A binder for this site on SoxY, a sulfur oxidation protein from Pseudomonadota, has to cover exposed leucine and aromatic side chains while finding partners for the histidines, arginines and aspartates among them. Burying nonpolar surface is generally favorable, but each polar group that loses its water needs a hydrogen bond or an opposite charge in return.

The target sequence is: MAATQPALPELIARLTDGAVPVRGRITLEIPALVENGNSVDTRIVVECPMTEADHVRWIHLIAEKNPFPDMARFHLGPRSGRAEVATTLRLATSQKVTAVAALSTGSYLMSDADVVVTLSACIDGG

The starting binder is a nanobody of 114 residues: QVQLVESGGGLVQAEGSLRLSCLVSGDDFEYYPTGWYRQAPGKQREFVARIIDERNTKYADSVRGRFTISKDNSKKTLYLQMGSLQPEDTAVYYCRLSTLGIYWGQGTQVTVSS

Computed backbone of the complex, before any changes:
Amino acid sequence: MAATQPALPELIARLTDGAVPVRGRITLEIPALVENGNSVDTRIVVECPMTEADHVRWIHLIAEKNPFPDMARFHLGPRSGRAEVATTLRLATSQKVTAVAALSTGSYLMSDADVVVTLSACIDGG
Amino acid sequence: QVQLVESGGGLVQAEGSLRLSCLVSGDDFEYYPTGWYRQAPGKQREFVARIIDERNTKYADSVRGRFTISKDNSKKTLYLQMGSLQPEDTAVYYCRLSTLGIYWGQGTQVTVSS
């Protein structure tokens, strides 16, 4: 069954249960330009003490133009040590990549970056 | 696949109590908001309560003080303790999990007689 993909604001609202994430305290490190979208190195760092009272619960990476926009999810807790995660993404096309983090305090953080995927032959989308 | 299964509904007299349960499969339960909605015949589904953890709960004004939401991560079960029930609480109660997708249970009927 083909699914209608919701737009980025709806995807974010689903994750945050309607809360509006704020910018700041989260850094999305991703190349602005890649030749091949099959393996895009990505790192997310959140400024957070990672204590019982104040820690990151999860981080999601969203690429709304991919067939499955939820590219990665990381579950964290106060015993995770550092509020830092890394992965490789597959990007189907040039698009904005968005990181959303949920804090144990009930707040949400977001950052985004535009990534341009150039074509030299054929891009295998995710 | 995430599945949500409600139980605990039934017929109860006004001023009575019921406890609803929702068993949630999968690994997302612990980390994401889960909650209860309800739908009376001919009406739209409405928010009842939502929990992220014991420090982060929210209730509809109509149930505040009468209903208590809680969850047990080890049992992957969401609860709604309903007290001081009134006929207007009669509805099908649905469990909801919200991640990038929105997942609903099949519902459990609560009927409050006067």
């Amino acid at each position: 069954m083909a699914a209608t993909q919701p737009a980025l604001p709806e995807l974010i609202a689903r994750l945050t249960d309607g809360a509006v994430p704020v910018r700041g305290r989260i850094t999305l490190e991703i190349p602005a330009l890649v030749e091949n979208g099959n393996s895009v190195d990505t790192r997310i760092v959140v400024e957070c003490p990672m204590t019982e009272a104040d820690h990151v619960r999860w981080i999601h990476l969203i690429a709304e133009k991919n067939p499955f926009p939820d590219m990665a999810r990381f579950h964290l807790g106060p015993r995770s040590g550092r509020a830092e995660v890394a992965t490789t993404l597959r990007l189907a096309t040039s698009q904005k990549v968005t990181a959303v983090a949920a804090l144990s305090t009930g707040s949400y953080l977001m950052s985004d970056a535009d990534v341009v995927v150039t074509l030299s032959a054929c891009i295998d989308g995710g | 696949q995430v599945q949500l299964v409600e139980s605990g509904g039934g017929l109860v007299q006004a001023e009575g109590s019921l406890r609803l349960s929702c068993l949630v499969s999968g690994d997302d339960f612990e980390y994401y908001p889960t909650g209860w909605y309800r739908q009376a015949p001919g009406k739209q589904r409405e928010f009842v309560a939502r929990i992220i953890d014991e420090r982060n709960t929210k209730y509809a004004d109509s149930v505040r003080g009468r209903f208590t939401i809680s969850k047990d991560n080890s049992k992957k079960t969401l609860y709604l303790q309903m007290g001081s029930l009134q006929p207007e609480d009669t509805a099908v109660y649905y469990c909801r999990l919200s991640t990038l997708g929105i997942y609903w249970g099949q519902g459990t009927q609560v009927t409050v007689s006067s």

All structures and outcomes here are computed rather than measured, with each variant judged at its predicted interface. Residues are numbered sequentially along each chain, without an antibody numbering scheme.

In the starting model, the binder's CDR1 lies against the target strands that carry W58, H60, R73 and H75. CDR3 meets the target helix bearing L11, R14 and L15, and binder R50 and R96 pair with target D17 in the loop that follows it.

The first step is E54D, in CDR2, where the glutamate has no steady contact with the target. The predicted grip of the E54D variant neither tightens nor loosens appreciably, so the starting design remains the running best. The aspartate finds no lasting partner either. Shortening an unengaged side chain while keeping its charge probably changes little for the target.

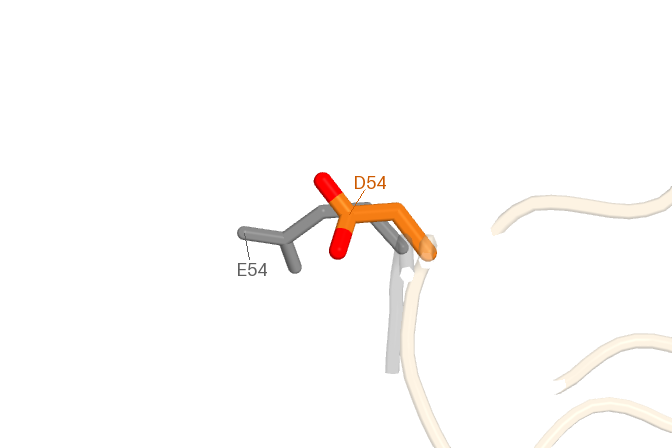
E54D is shown with the old side chain in gray and the new one in orange; target residues, blue in close-ups, are too distant to appear here. Each close-up shows one of several predicted models, with close polar atoms joined by dashes; some don't hold up in repeat predictions, and the text doesn't count them.

D28S replaces a CDR1 aspartate that forms a salt bridge with target R73. The binder bearing D28S is predicted to stick to the target worse than the running best, and D28 stays. The variant cannot be placed reliably on SoxY, so its contacts are unknown. A plausible cause is the loss of charge, since a neutral hydroxyl is a poor substitute for a carboxylate beside arginine.

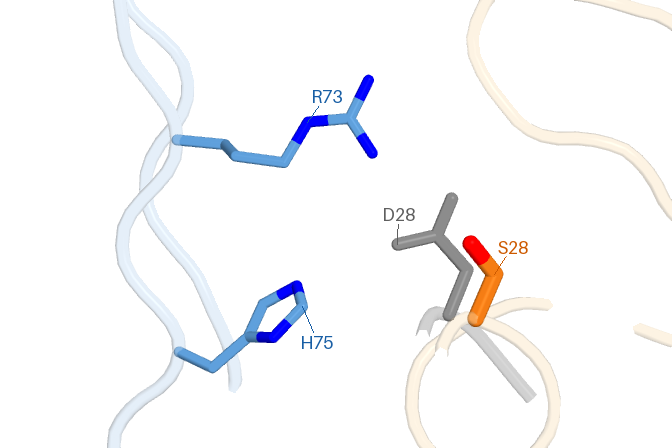
The D28S edit is shown with target R73 and H75.

Y32V changes a CDR1 tyrosine that rests against target L15, W58, H60 and H75 and hydrogen bonds to the histidines. Predicted affinity following Y32V falls steeply relative to the running best, and the edit is dropped. No dependable pose emerges. Valine is nonpolar but short and has no hydroxyl, so it probably can neither fill the space between the target's helix and strands nor satisfy the histidines.

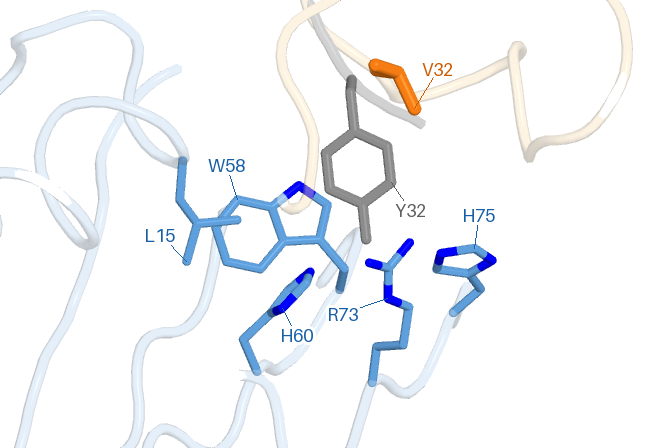
The Y32V variant is laid onto the earlier design's pose, beside target L15, W58, H60, R73 and H75.

Y31W alters the neighboring tyrosine, whose ring lies against target H75 and whose backbone hydrogen bonds to target W58. If the binder takes on Y31W, its engagement with the target is expected to be enhanced, and this variant becomes the running best. The tryptophan keeps those contacts, adds packing against target R57 and gains a hydrogen bond to H75. The larger indole likely suits this spot because it can span the arginine and histidine while offering an NH donor.

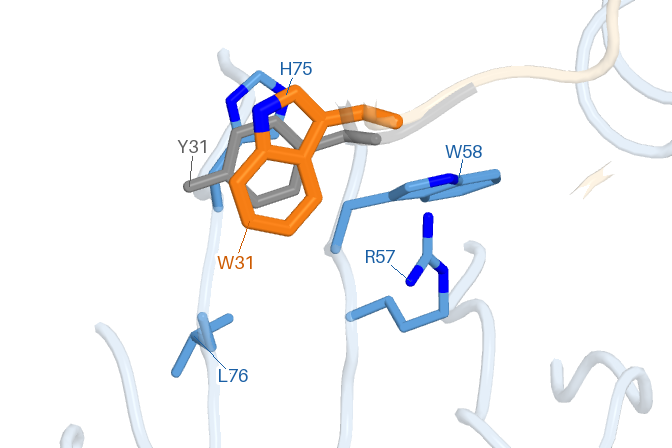
The Y31W edit is shown with target R57, W58, H75 and L76.

I102N moves to CDR3, where the isoleucine leans on target R14. With I102N engineered into this binder, the target is predicted to find it a looser partner, so I102 is retained. Asparagine still lies against R14, but the hydrogen bond from binder S98 to the R14 backbone disappears. Isoleucine may better match the aliphatic stem of the arginine, and in doing so steady the rest of the loop.

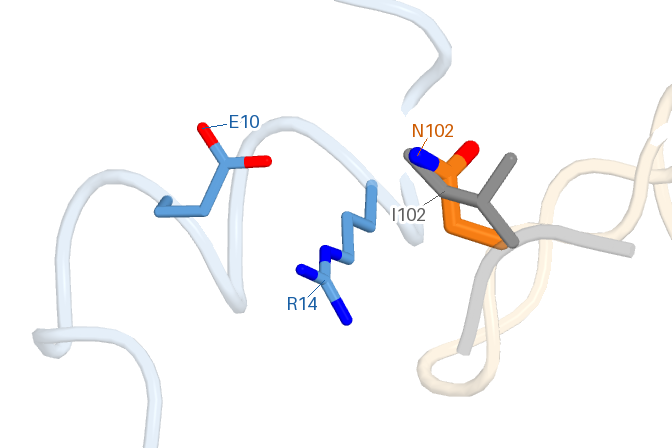
The I102N edit is shown with target E10 and R14.

Y32Q returns to the tyrosine that, in the running best, contacts target L15, W58 and H60 and hydrogen bonds to H60 and H75. As for its effect, modelled binding is far looser, and the tyrosine stays. The variant has no trustworthy placement on the target. Glutamine can form hydrogen bonds, so polarity alone appears insufficient: the site seems to favor a flat ring that holds a polar group in a particular place.

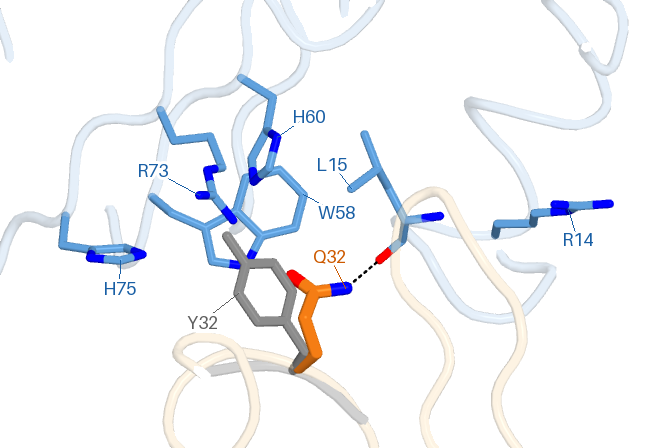
The Y32Q edit is shown with target R14, L15, W58, H60, R73 and H75.

S98D replaces the CDR3 serine that hydrogen bonds to the backbone of target R14. The computed grip of the S98D variant loosens greatly, and the edit is set aside. Its pose is too uncertain to assign contacts. The serine probably donates its hydrogen bond to a carbonyl near the end of the helix, which a charged aspartate cannot do, and nearby target D17 may repel the added charge.

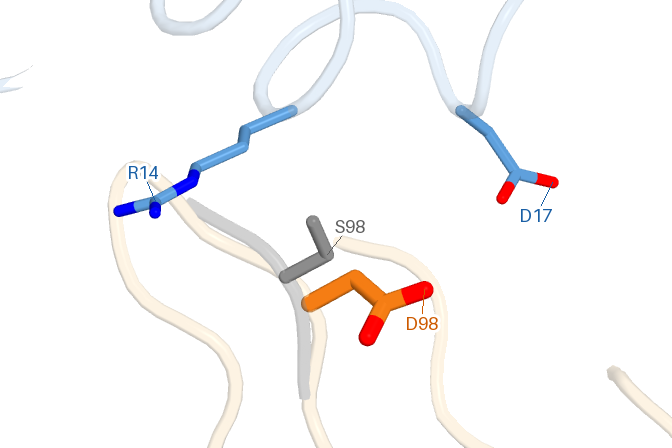
The S98D edit is shown with target R14 and D17.

N56W changes a CDR2 asparagine that only grazes target S104, T105 and G106. The binder bearing N56W is predicted to stick far better than the running best and takes its place, carrying Y31W+N56W. The tryptophan settles against T105 and G106, and binder D53 now contacts target R57. Glycine leaves the backbone exposed, which likely gives a broad indole a surface to lie on. The D53 contact suggests that the surrounding loop also sits closer.

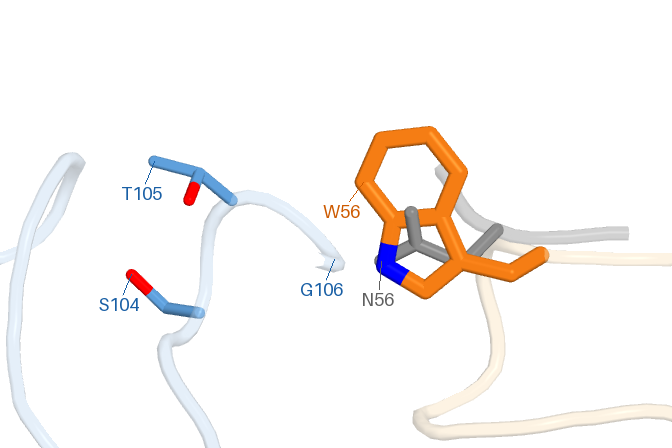
The N56W edit is shown with target S104, T105 and G106.

Y32W puts a different aromatic in place of the tyrosine that sits among target L15, W58 and H60 and hydrogen bonds to H60 and H75. With the running best as reference, computed affinity decreases sharply, and the edit is not kept. No convincing bound arrangement is found. The indole is wider and lacks the terminal hydroxyl. Taken with valine and glutamine, this suggests that the site depends on tyrosine's particular combination of shape and hydrogen bonding.

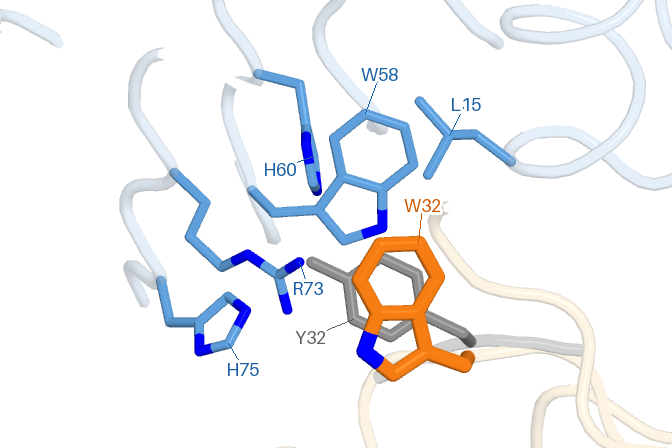
The Y32W variant is laid onto the earlier design's pose, beside target L15, W58, H60, R73 and H75.

R50N replaces the CDR2 arginine that lies against target D17 and forms a salt bridge with it. If the binder takes on R50N, its engagement is expected to be severely impaired, so R50 remains. Asparagine still hydrogen bonds to D17, but the packing and the salt bridge are gone. A short neutral donor apparently cannot stand in for a long, positively charged side chain at this carboxylate.

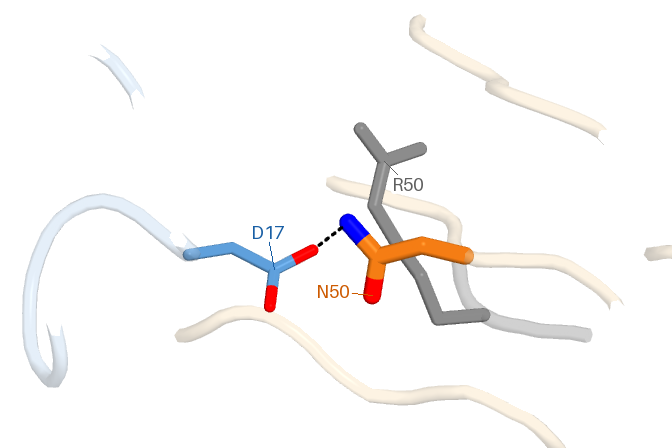
The R50N edit is shown with target D17.

T99K edits a CDR3 threonine in only glancing contact with target R14 and L15. With T99K built in, the target is predicted to find the binder a much looser partner, and the running best is unchanged. The model does not settle on a reliable pose. The threonine's sparse contacts do not explain so large an effect, though a longer side chain may not fit here, and target R14 and R73 could repel its charge.

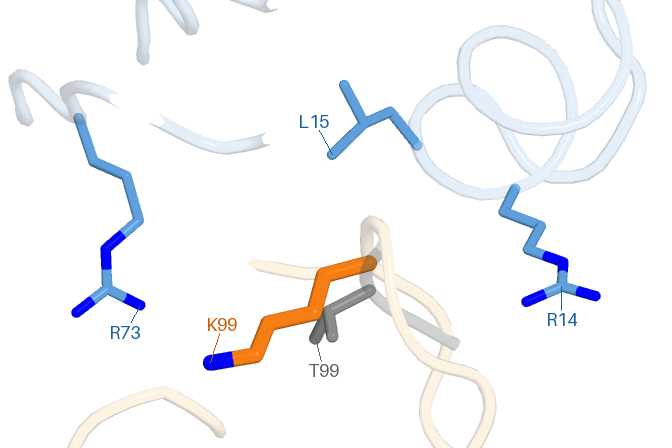
The T99K edit is shown with target R14, L15 and R73.

W31Y restores the starting residue at a position where tryptophan now touches target R57, W58 and H75, hydrogen bonds to H75, and uses its backbone to bond with R57 and W58. On this binder, the reversion gives far looser predicted binding, and W31 is kept. The variant cannot be positioned with confidence. Because tyrosine supports a defined interface in the starting design, the arrangement adopted with binder W56 may depend on having tryptophan at position 31 too.

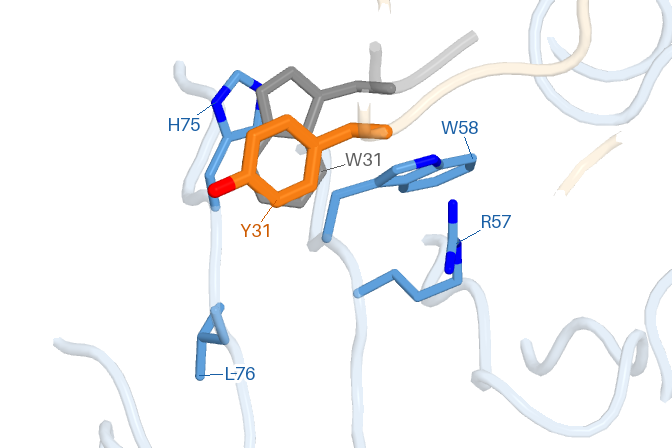
The W31Y edit is shown with target R57, W58, H75 and L76.

R55L replaces a CDR2 arginine that hydrogen bonds to the backbone of target S104. The modelled grip of the R55L variant slackens drastically, and the arginine stays. There is no secure pose from which to read new contacts. Leucine has neither the reach nor a side-chain donor, so the edit probably removes a tether beside the patch that binder W56 covers.

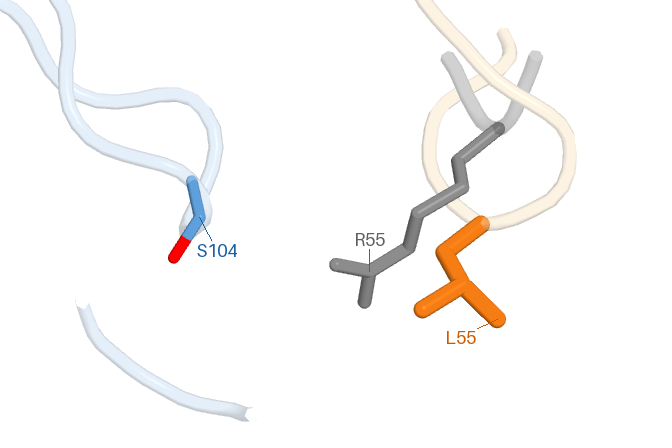
The R55L edit is shown with target S104.

T99I revisits the threonine that brushes target R14 and L15. The binder bearing T99I is expected to stick far worse than the running best, so T99 is retained. Isoleucine makes only faint contact with target R14, L15, H60 and R73, while binder D53 loses its packing against target R57. Lysine and isoleucine both add bulk and remove a hydroxyl, so a disturbed loop shape or docking angle is a likelier shared explanation than charge.

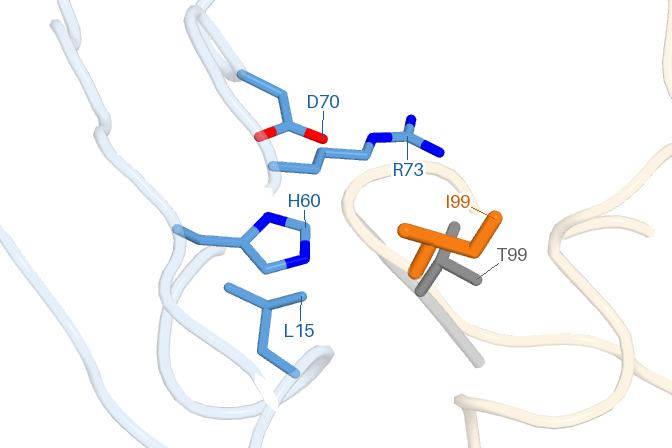
The T99I edit is shown with target L15, H60, D70 and R73.

T34L changes a CDR1 threonine that has no consistent contact with the target. Predicted affinity following T34L increases over the running best, and the edit is carried forward. Leucine makes no steady contact either, and binder W31 loses its packing against target W58, so the contacts do not account for the gain. One possibility is that leucine packs better within the nanobody and supports CDR1 from behind.

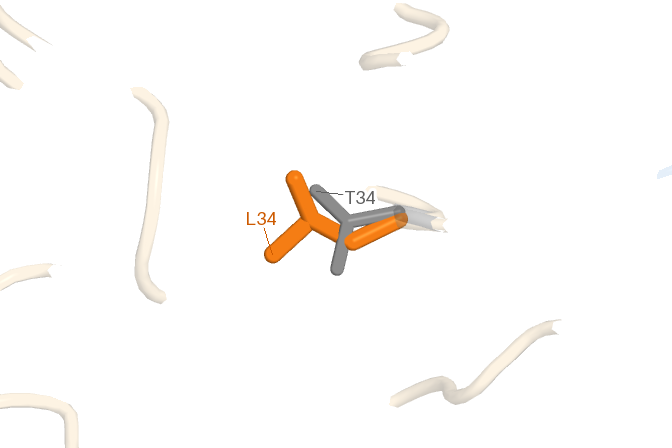
The T34L edit is shown with no target residue close enough to be drawn.

I52Y replaces a CDR2 isoleucine that lightly touches target D17, R57 and Y108. If the binder takes on I52Y, its engagement is predicted to be greatly impaired, and I52 stays. The variant's placement is uncertain. A tyrosine ring may be too large for this gap, crowding the neighboring contacts with target D17 and R57.

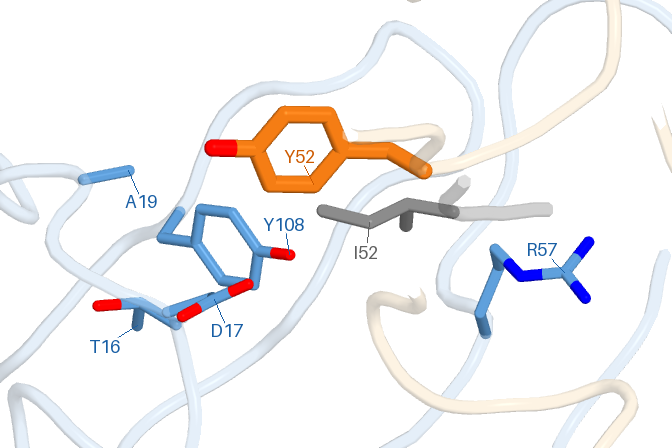
The I52Y edit is shown with target T16, D17, A19, R57 and Y108.

The best design overall is Y31W+T34L+N56W, which has a confidently modelled interface and is predicted to bind far better than the start. Its sequence is: QVQLVESGGGLVQAEGSLRLSCLVSGDDFEWYPLGWYRQAPGKQREFVARIIDERWTKYADSVRGRFTISKDNSKKTLYLQMGSLQPEDTAVYYCRLSTLGIYWGQGTQVTVSS

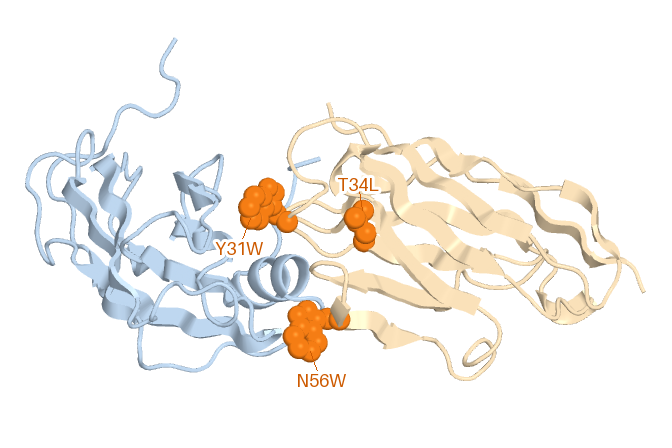
The whole final complex is shown with the target in pale blue, the binder in pale orange and the side chains changed by Y31W+T34L+N56W as orange spheres.

The predictions favor a binder whose aromatic side chains are each matched to their own patch of SoxY. Binder position 32 calls for tyrosine, set against target L15, W58 and H60 and hydrogen bonded to H60 and H75. Tryptophan is preferred at position 31, across target R57 and H75, and at position 56, over target T105 and G106.

Around these rings, the models favor complementary charges and hydrogen bond donors: binder D28 for target R73, binder R50 for target D17, and binder R55 and S98 for the backbones of target S104 and R14, respectively. Nonpolar I102 suits target R14, and leucine is favored at binder position 34 despite having no steady contact. In the final model, binder D53 also forms a salt bridge with target R57, and binder L100 covers target L11, L15 and D70, though no edit tests either position.

The predictions argue against replacing binder Y32, even with tryptophan, against neutralizing D28, R50 or R55, and against an acid at position 98. Light contact is by itself no sign of spare room: a larger side chain is favored at binder position 56, but those tried at positions 52 and 99 are strongly disfavored, and isoleucine and threonine are best left there.